# Shaping a minibinder against a Bacteroidia HMA protein

The target was an HMA domain-containing protein from Bacteroidia, possibly a single domain of it, and the binder was a helical miniprotein of 91 residues.

Target sequence: MSAATDHRQIKVSGNCEMCKDRIETAAKSVSGVASAEWSSETKMLHVQFDGAKTNSDAIQKAIAKVGHDTEKYKATDAVYKELPECCLYRK

Starting binder: SNERRERIRRLLRQARRRLAALRRAMREDRDDPEVLLREFKFLIYYRRDLSRRLGEERLARRYERFIKRKSISFEEIERVRREVERFLERQ

Predicted starting complex, target first:
Amino acid sequence: MSAATDHRQIKVSGNCEMCKDRIETAAKSVSGVASAEWSSETKMLHVQFDGAKTNSDAIQKAIAKVGHDTEKYKATDAVYKELPECCLYRK
Amino acid sequence: SNERRERIRRLLRQARRRLAALRRAMREDRDDPEVLLREFKFLIYYRRDLSRRLGEERLARRYERFIKRKSISFEEIERVRREVERFLERQ
Repeated sequence: MSAATDHRQIKVSGNCEMCKDRIETAAKSVSGVASAEWSSETKMLHVQFDGAKTNSDAIQKAIAKVGHDTEKYKATDAVYKELPECCLYRK
Repeated sequence: SNERRERIRRLLRQARRRLAALRRAMREDRDDPEVLLREFKFLIYYRRDLSRRLGEERLARRYERFIKRKSISFEEIERVRREVERFLERQ
């Protein structure tokens, strides 16, 4: 257990409550993430994580892998196109 | 209508993947209603989209009601899952 938990705010694309569930589940799947909360209003993901176990890049990669563009990593077109219609956030 | 067929194929692929994930959750997370509801909805979003693309508006509205649920019993998940499974087998 680390006394020094890192806190980050990361912009993540998405539209709705389904996107919120998918984004947060992907973030929480990364070992070392203690909490993740995404807001469809602000498009900001608030994460708390153990910096000895993981980092912002790993979290963003996990989110992009399930179809949601992040600040640093973008979902592939193939994965994005397979999201439900309500989750298609690209122009 | 080639674009329509391609979108239906992608939706079918994802619905089959989410069906497998829901079946796994029903075996492994039976006592976790949060996980079950989440996996159920992941499947139903795709099933609803399929109904819309196939012109089954009444059925799409029925699945939309499931998407809005805040809770659902294991028995109801099982009944709807079997319904979706039978549909997918015919495709």

The site joined two stretches of the target, E17 to T25 and K81 to L88. It mixed acidic residues such as D21, E82 and E85 with nonpolar ones such as M18 and P84. The starting binder, the first baseline, faced it with helices 1 and 2.

All structures and binding outcomes here were computed, not measured. A script chose each candidate's substitutions and applied them to the baseline, the best design so far.

1. R7->L/F42->T rendered the binder far less potent in predicted binding. Binder R7 had hydrogen-bonded to the backbone of target K81 and L83, while binder F42 lay against target M18 and D21. Leucine's side chain cannot donate hydrogen bonds and threonine is much smaller than phenylalanine, so both stretches may have lost support. No reliable complex emerged, and the baseline stayed.

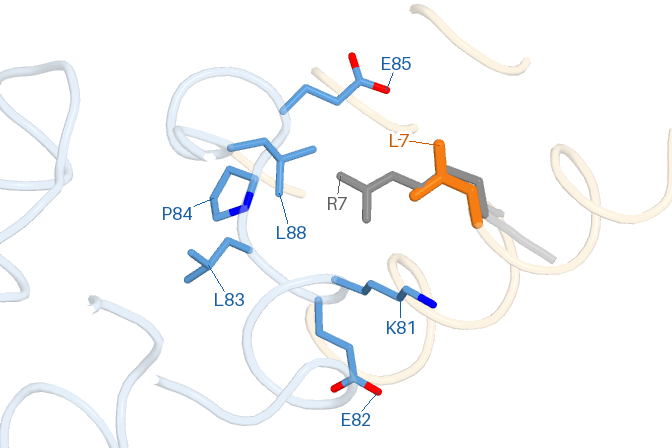
R7->L overlaid on the earlier pose, with the old side chain gray, the new one orange and target residues, including K81, L83 and E85, blue. In every panel, a dashed line is a polar contact in that particular model; a bond that most other predictions lack is treated as absent in the text.

2. The K41->W/F42->Y/Y45->V variant was a keeper, predicted to bind far better. Binder K41 had only grazed target M18, whereas the broad tryptophan ring covered E17, M18 and D21. Binder Y42 kept the old ring's packing and added a hydrogen bond to target D21. The smaller V45 held on to target M18 and P84 but gave up C86, and the unchanged binder R38 gained a salt bridge to target D21. A fuller fit around M18 and D21 probably explained the gain, and all three substitutions entered the baseline.

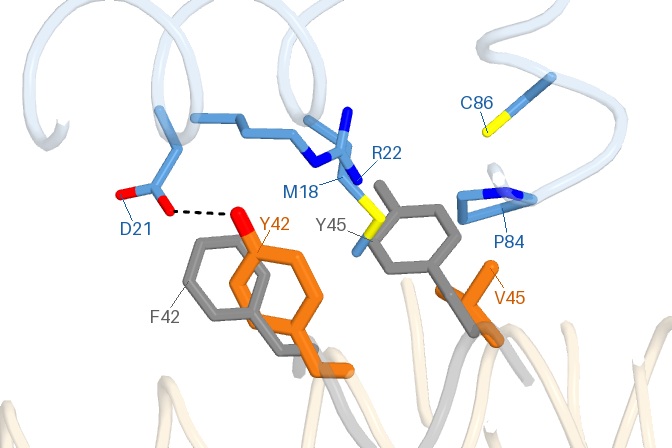
Y45->V and F42->Y beside target M18, D21, P84 and C86.

3. Carrying Y42->N/Y46->R/R48->K, the binder formed a modelled interaction far weaker than the baseline's, with no dependable pose, and was dropped. Binder Y42 had covered target M18 and D21, while binder Y46 bonded to the target's E82 backbone and rested on L83 and P84. Losing these rings likely mattered more than changing R48, which only brushed target C86.

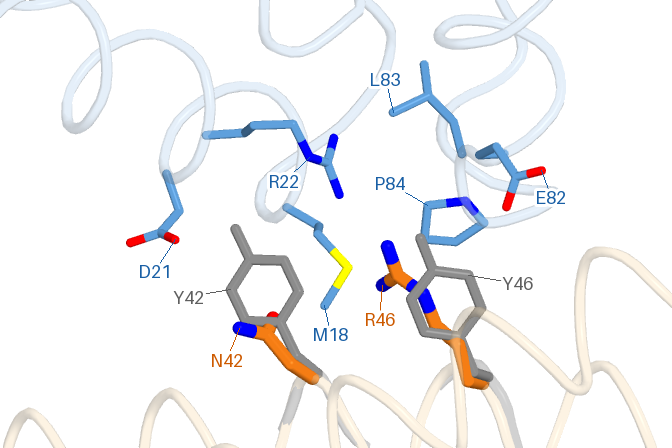
Y46->R and Y42->N on the earlier pose, near target M18, D21, E82 and P84.

4. L11->P/R38->L/Y42->H left the binder far less potent in the prediction, which could not place it reliably, and was discarded. Leucine could replace neither R38's salt bridge to target D21 nor its hydrogen bond to T25, and histidine had less reach than Y42. Binder L11 hardly met the target, but proline there may have distorted helix 1.

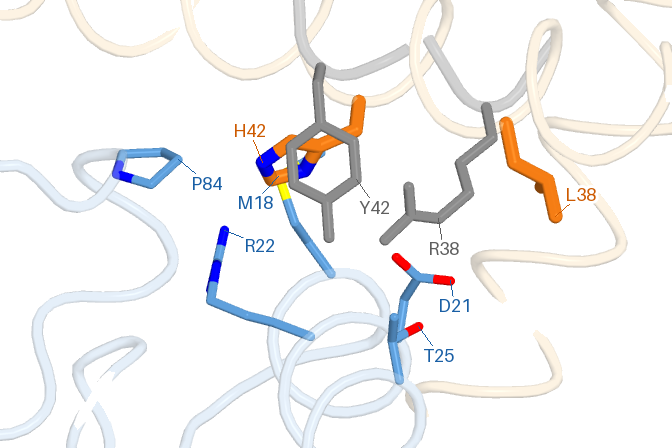
Y42->H and R38->L on the earlier pose, near target M18, D21 and T25.

5. The Q14->R/R38->Y/R53->K variant was one to drop, expected to bind far worse. Binder Q14 had hydrogen-bonded to target E82, and binder R38 and R53 had paired with target D21 and E85, respectively. Removing the charge at 38 was a plausible cost, though without a trustworthy complex the cause remained open.

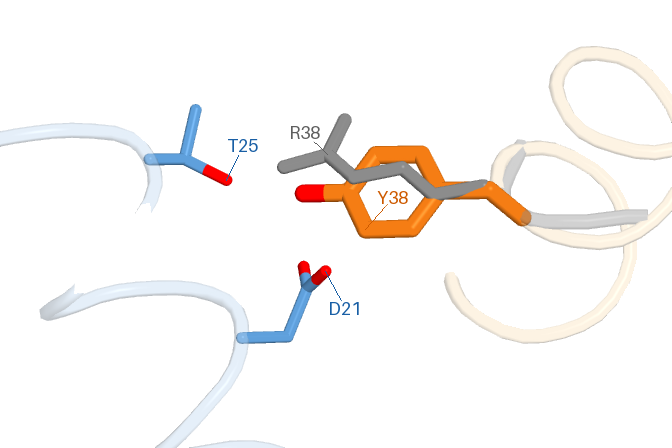
R38->Y on the earlier pose, beside target D21 and T25.

6. With R10->W/R38->A/V45->I, the computed interaction was far weaker than the baseline's and its geometry uncertain, so nothing was kept. Binder R10 had bonded to the target's K81 backbone and lain along K81 and E82, where tryptophan may have fitted poorly. Alanine removed the charge facing target D21, while isoleucine added bulk near M18 and P84.

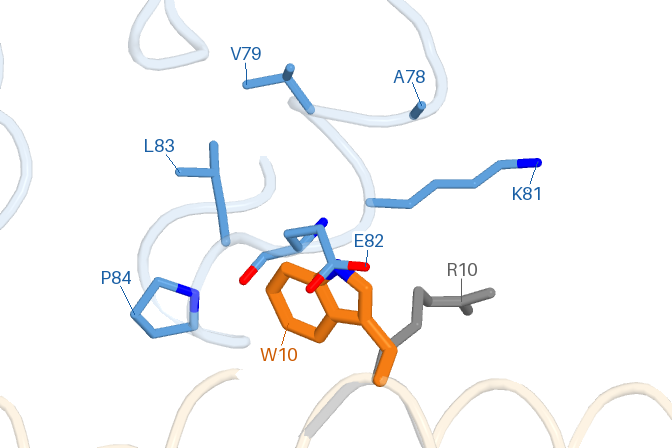
R10->W on the earlier pose, near target K81 and E82.

7. E39->A/R62->K rendered the binder more potent in predicted binding, and both substitutions joined the baseline. Neither binder position, 39 in helix 2 or 62 in helix 3, touched the target consistently before or after. Alanine generally favors helices, but the contacts did not explain this gain.

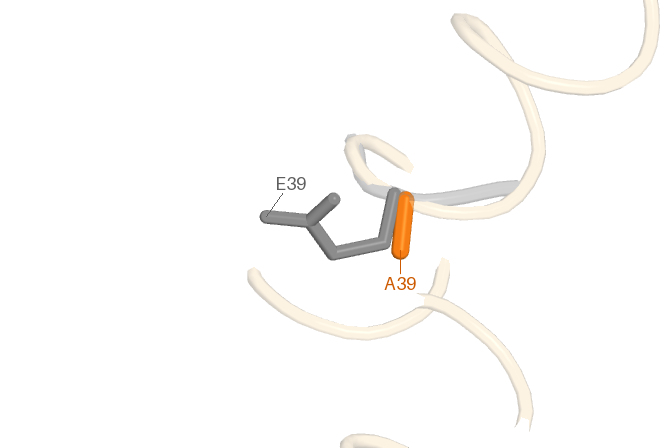
E39->A, with no target residue near enough to draw.

8. The R7->K/R38->Y/Y46->N variant was rejected, predicted to bind far worse and lacking a clear pose. In this baseline, binder R7 reached both the target's K81/L83 backbone and the charge of E85. Lysine kept the charge but lacked arginine's branched hydrogen-bonding tip. The other substitutions removed the charge facing target D21 and the ring over P84, so any of the three could have contributed.

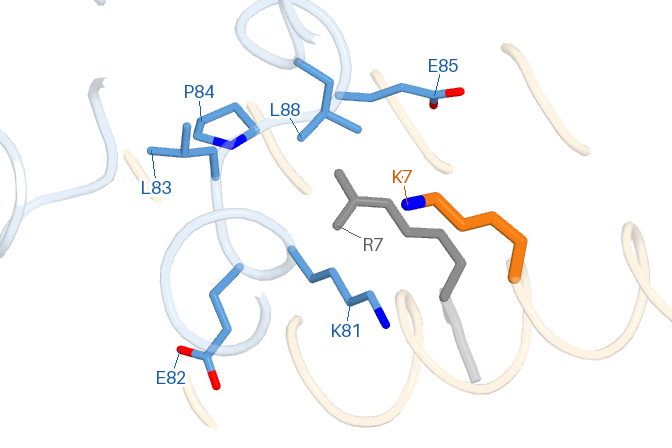
R7->K beside target K81, L83 and E85.

9. Carrying R7->F/R13->Y/Y42->R, the binder made a far weaker modelled interaction than the baseline, with no settled placement, and was set aside. Neutral rings replaced the helix 1 arginines that had paired with target E85 and E82. Arginine at binder position 42 might have suited target D21 by charge, but it removed an aromatic face from M18.

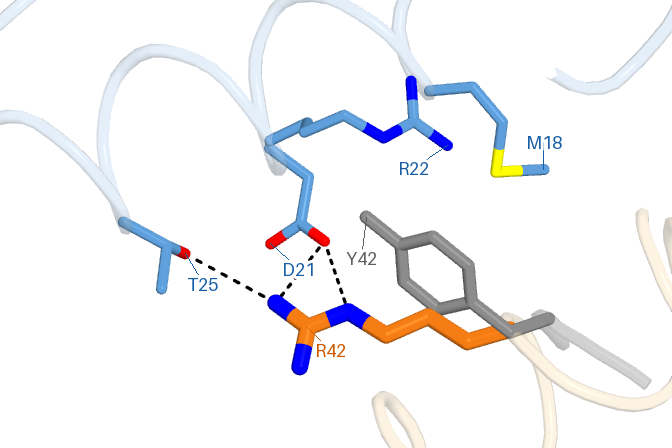
Y42->R beside target M18, D21, R22 and T25.

10. R10->Y/D49->N made the binder far less potent in the computation, and the baseline stood. Binder R10 had bonded to the target backbone at K81, and binder D49 at E85. Asparagine should have eased the repulsion between D49 and target E85, yet no reliable complex formed, perhaps because those backbone bonds were disturbed.

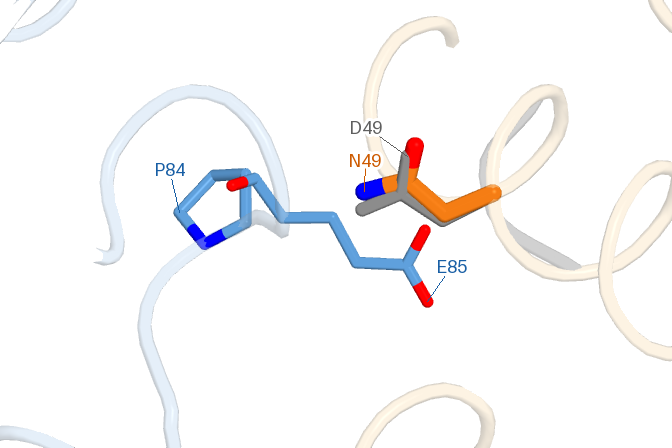
D49->N on the earlier pose, beside target P84 and E85.

11. The R18->H/R53->H/S73->P variant was a keeper, expected to bind better, and became the baseline. At binder position 53 in helix 2, a salt bridge to target E85 gave way to a hydrogen bond from the more compact histidine. Binder positions 18, in helix 1, and 73, in a loop, made no lasting target contact before or after. Proline may have stiffened that loop, but the contacts gave no clear explanation.

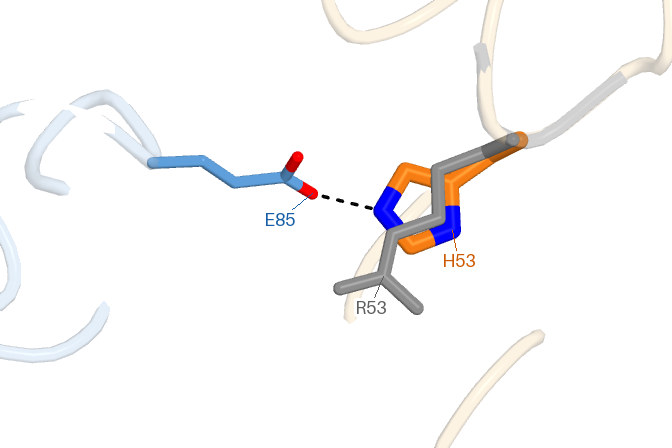
R53->H beside target E85.

12. With R10->M/Y42->M/D49->L, the predicted interaction fell far below the baseline's, and the candidate was dropped without a credible pose. Nonpolar side chains replaced binder residues that had met target K81, D21 and E85. They could not reproduce the hydrogen bonds of binder Y42 and D49, which may have outweighed any relief from like-charge repulsion at 10 and 49.

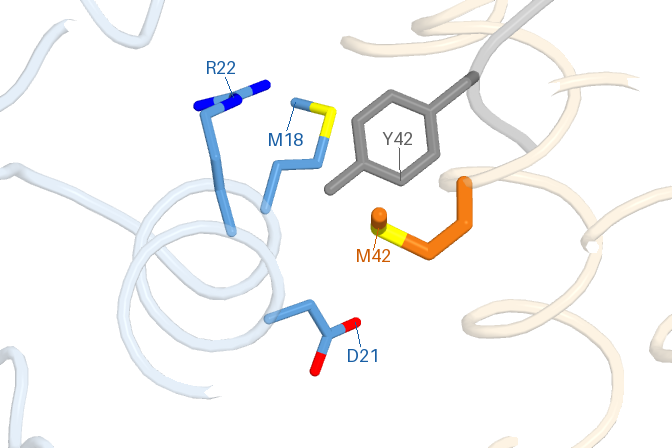
Y42->M beside target M18, D21 and R22.

13. W41->K/H53->R rendered the binder less potent in the model, so neither reversion was kept. Lysine only skimmed target M18, where tryptophan had spanned E17, M18 and D21. Binder R53 regained its salt bridge to target E85 while binder R7 lost its own, and binder R10's charge no longer sat close to target K81. The result was consistent with a useful ring at 41 but did not isolate it.

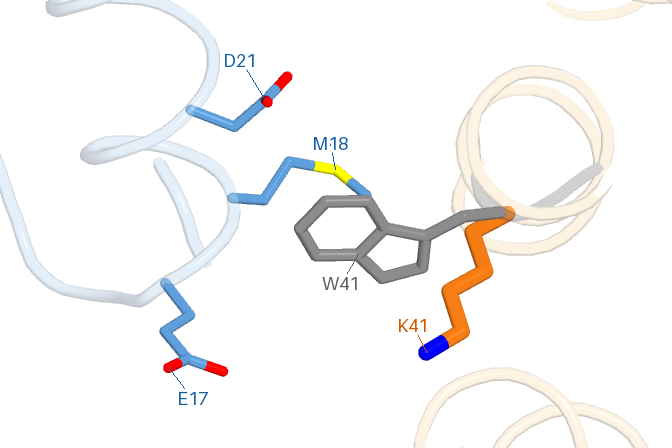
W41->K beside target E17, M18 and D21.

14. The R10->L/Q14->Y/W41->Y variant was a drop, computed to bind far worse, with its docking unresolved. Binder R10 and Q14 had both rested against target E82, with Q14 supplying a hydrogen bond. Leucine and tyrosine may have matched that polar patch poorly, while the smaller ring at 41 offered less surface to target E17, M18 and D21.

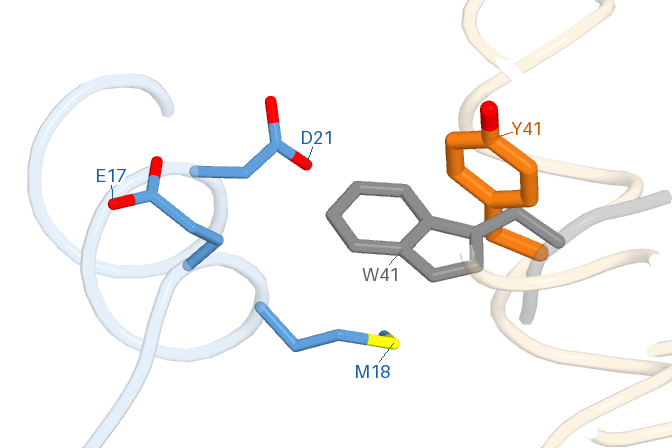
W41->Y beside target E17, M18 and D21.

15. Carrying R13->K/W41->I/V45->L, the binder formed a far weaker predicted interaction than the baseline and was discarded. Binder K13 preserved the salt bridge to target E82, and L45 still met target M18 and P84. However, binder I41 reached only target M18, Y42 lost its packing against target D21, and R10 lost its packing against target E82. Thinner coverage was the likely cost.

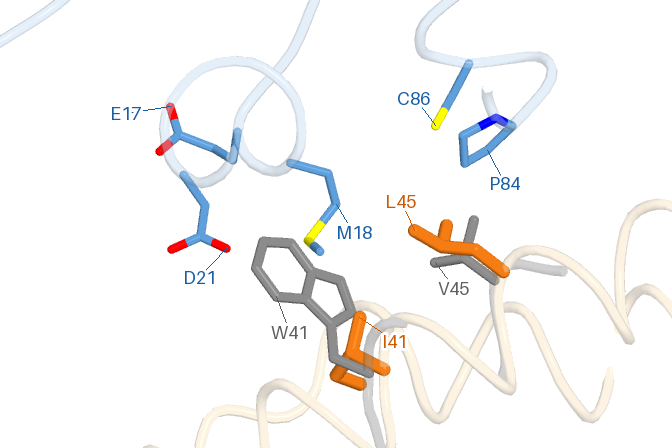
V45->L and W41->I near target E17, M18, D21 and P84.

16. R7->H/D49->G left the binder far less potent in modelled binding, and the baseline held. The shorter histidine just grazed target K81, losing arginine's backbone bonds and its salt bridge to target E85. Glycine lost D49's hold on that same glutamate and may also have loosened helix 2. Together they apparently released much of this target stretch.

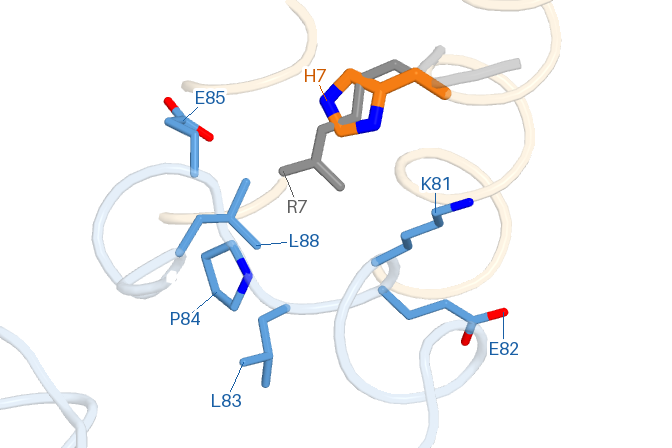
R7->H beside target K81, L83 and E85.

17. The V45->A/Y46->R/D49->Q variant was rejected, predicted to bind far worse and without a convincing arrangement. These helix 2 residues had covered target M18 and L83 through E85. Shrinking valine and removing the tyrosine ring probably eroded packing around target P84, while the longer glutamine may have missed D49's backbone bond.

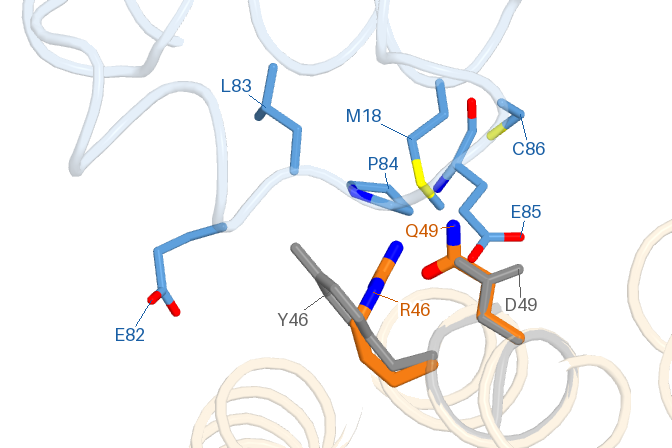
Y46->R and D49->Q on the earlier pose, near target E82, P84 and E85.

18. With L11->A/Y46->D, the expected interaction was far weaker than the baseline's, with no firm pose, and neither substitution survived. Binder L11 had no persistent target contact, though it may have supported the fold. Aspartate at 46 removed the ring over target L83 and P84 and put a negative charge near E82 and E85, a likely mismatch.

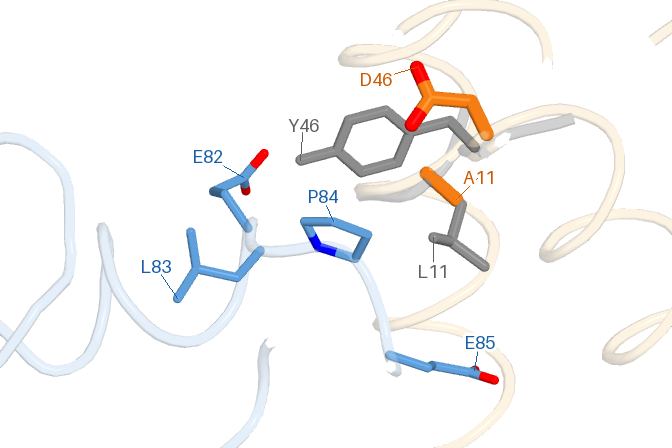
Y46->D and L11->A on the earlier pose, beside target E82 through E85.

19. R13->Y/R38->E rendered the binder far less potent in the prediction and was not kept. Binder Y13 no longer engaged target E82, and E38 put a negative charge beside target D21 where a salt bridge had been. Binder R7 also lost its salt bridge to target E85, and Y42 its packing against target D21. Poorer charge matching probably unsettled the wider interface.

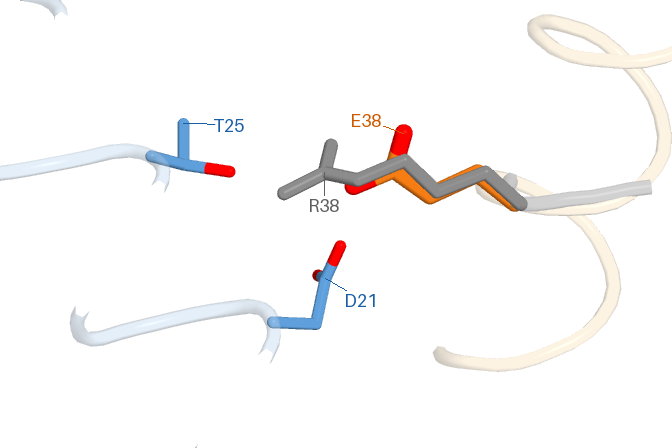
R38->E beside target D21 and T25.

The best design was candidate 11, predicted to bind far better than the start, with a confidently modelled interface. It carried R18->H/E39->A/K41->W/F42->Y/Y45->V/R53->H/R62->K/S73->P.

Final binder: SNERRERIRRLLRQARRHLAALRRAMREDRDDPEVLLRAFWYLIVYRRDLSRHLGEERLARKYERFIKRKSIPFEEIERVRREVERFLERQ

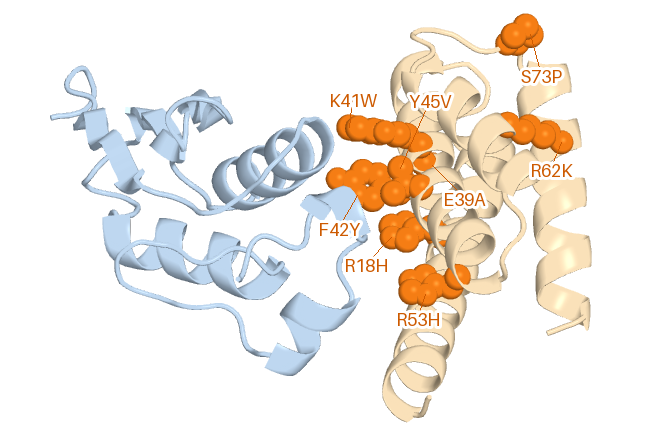
The final complex, with the target pale blue, the binder pale orange and side chains that differ from the start as orange spheres.

For this target, the predictions favored aromatic packing bordered by positive charges and hydrogen bonds. On binder helix 2, that meant broad rings, W41 and Y42, over target M18 and D21, a compact V45 against target M18 and P84, and Y46 over target L83 and P84. Around them, the favored designs placed binder R38 against target D21 and T25, binder R10, R13 and Q14 around target E82, and binder R7 along the target's K81/L83 backbone. Binder R7, D49 and H53 held target E85, with D49 bonding to its backbone despite the like charge.

The predictions disfavored combinations that shrank or removed the rings, stripped the helix 1 interface arginines or R38, gave up backbone hydrogen bonds, or aimed new acids at this acidic site. Because every candidate changed several residues at once, these preferences are firmer for groups of positions than for any one alone.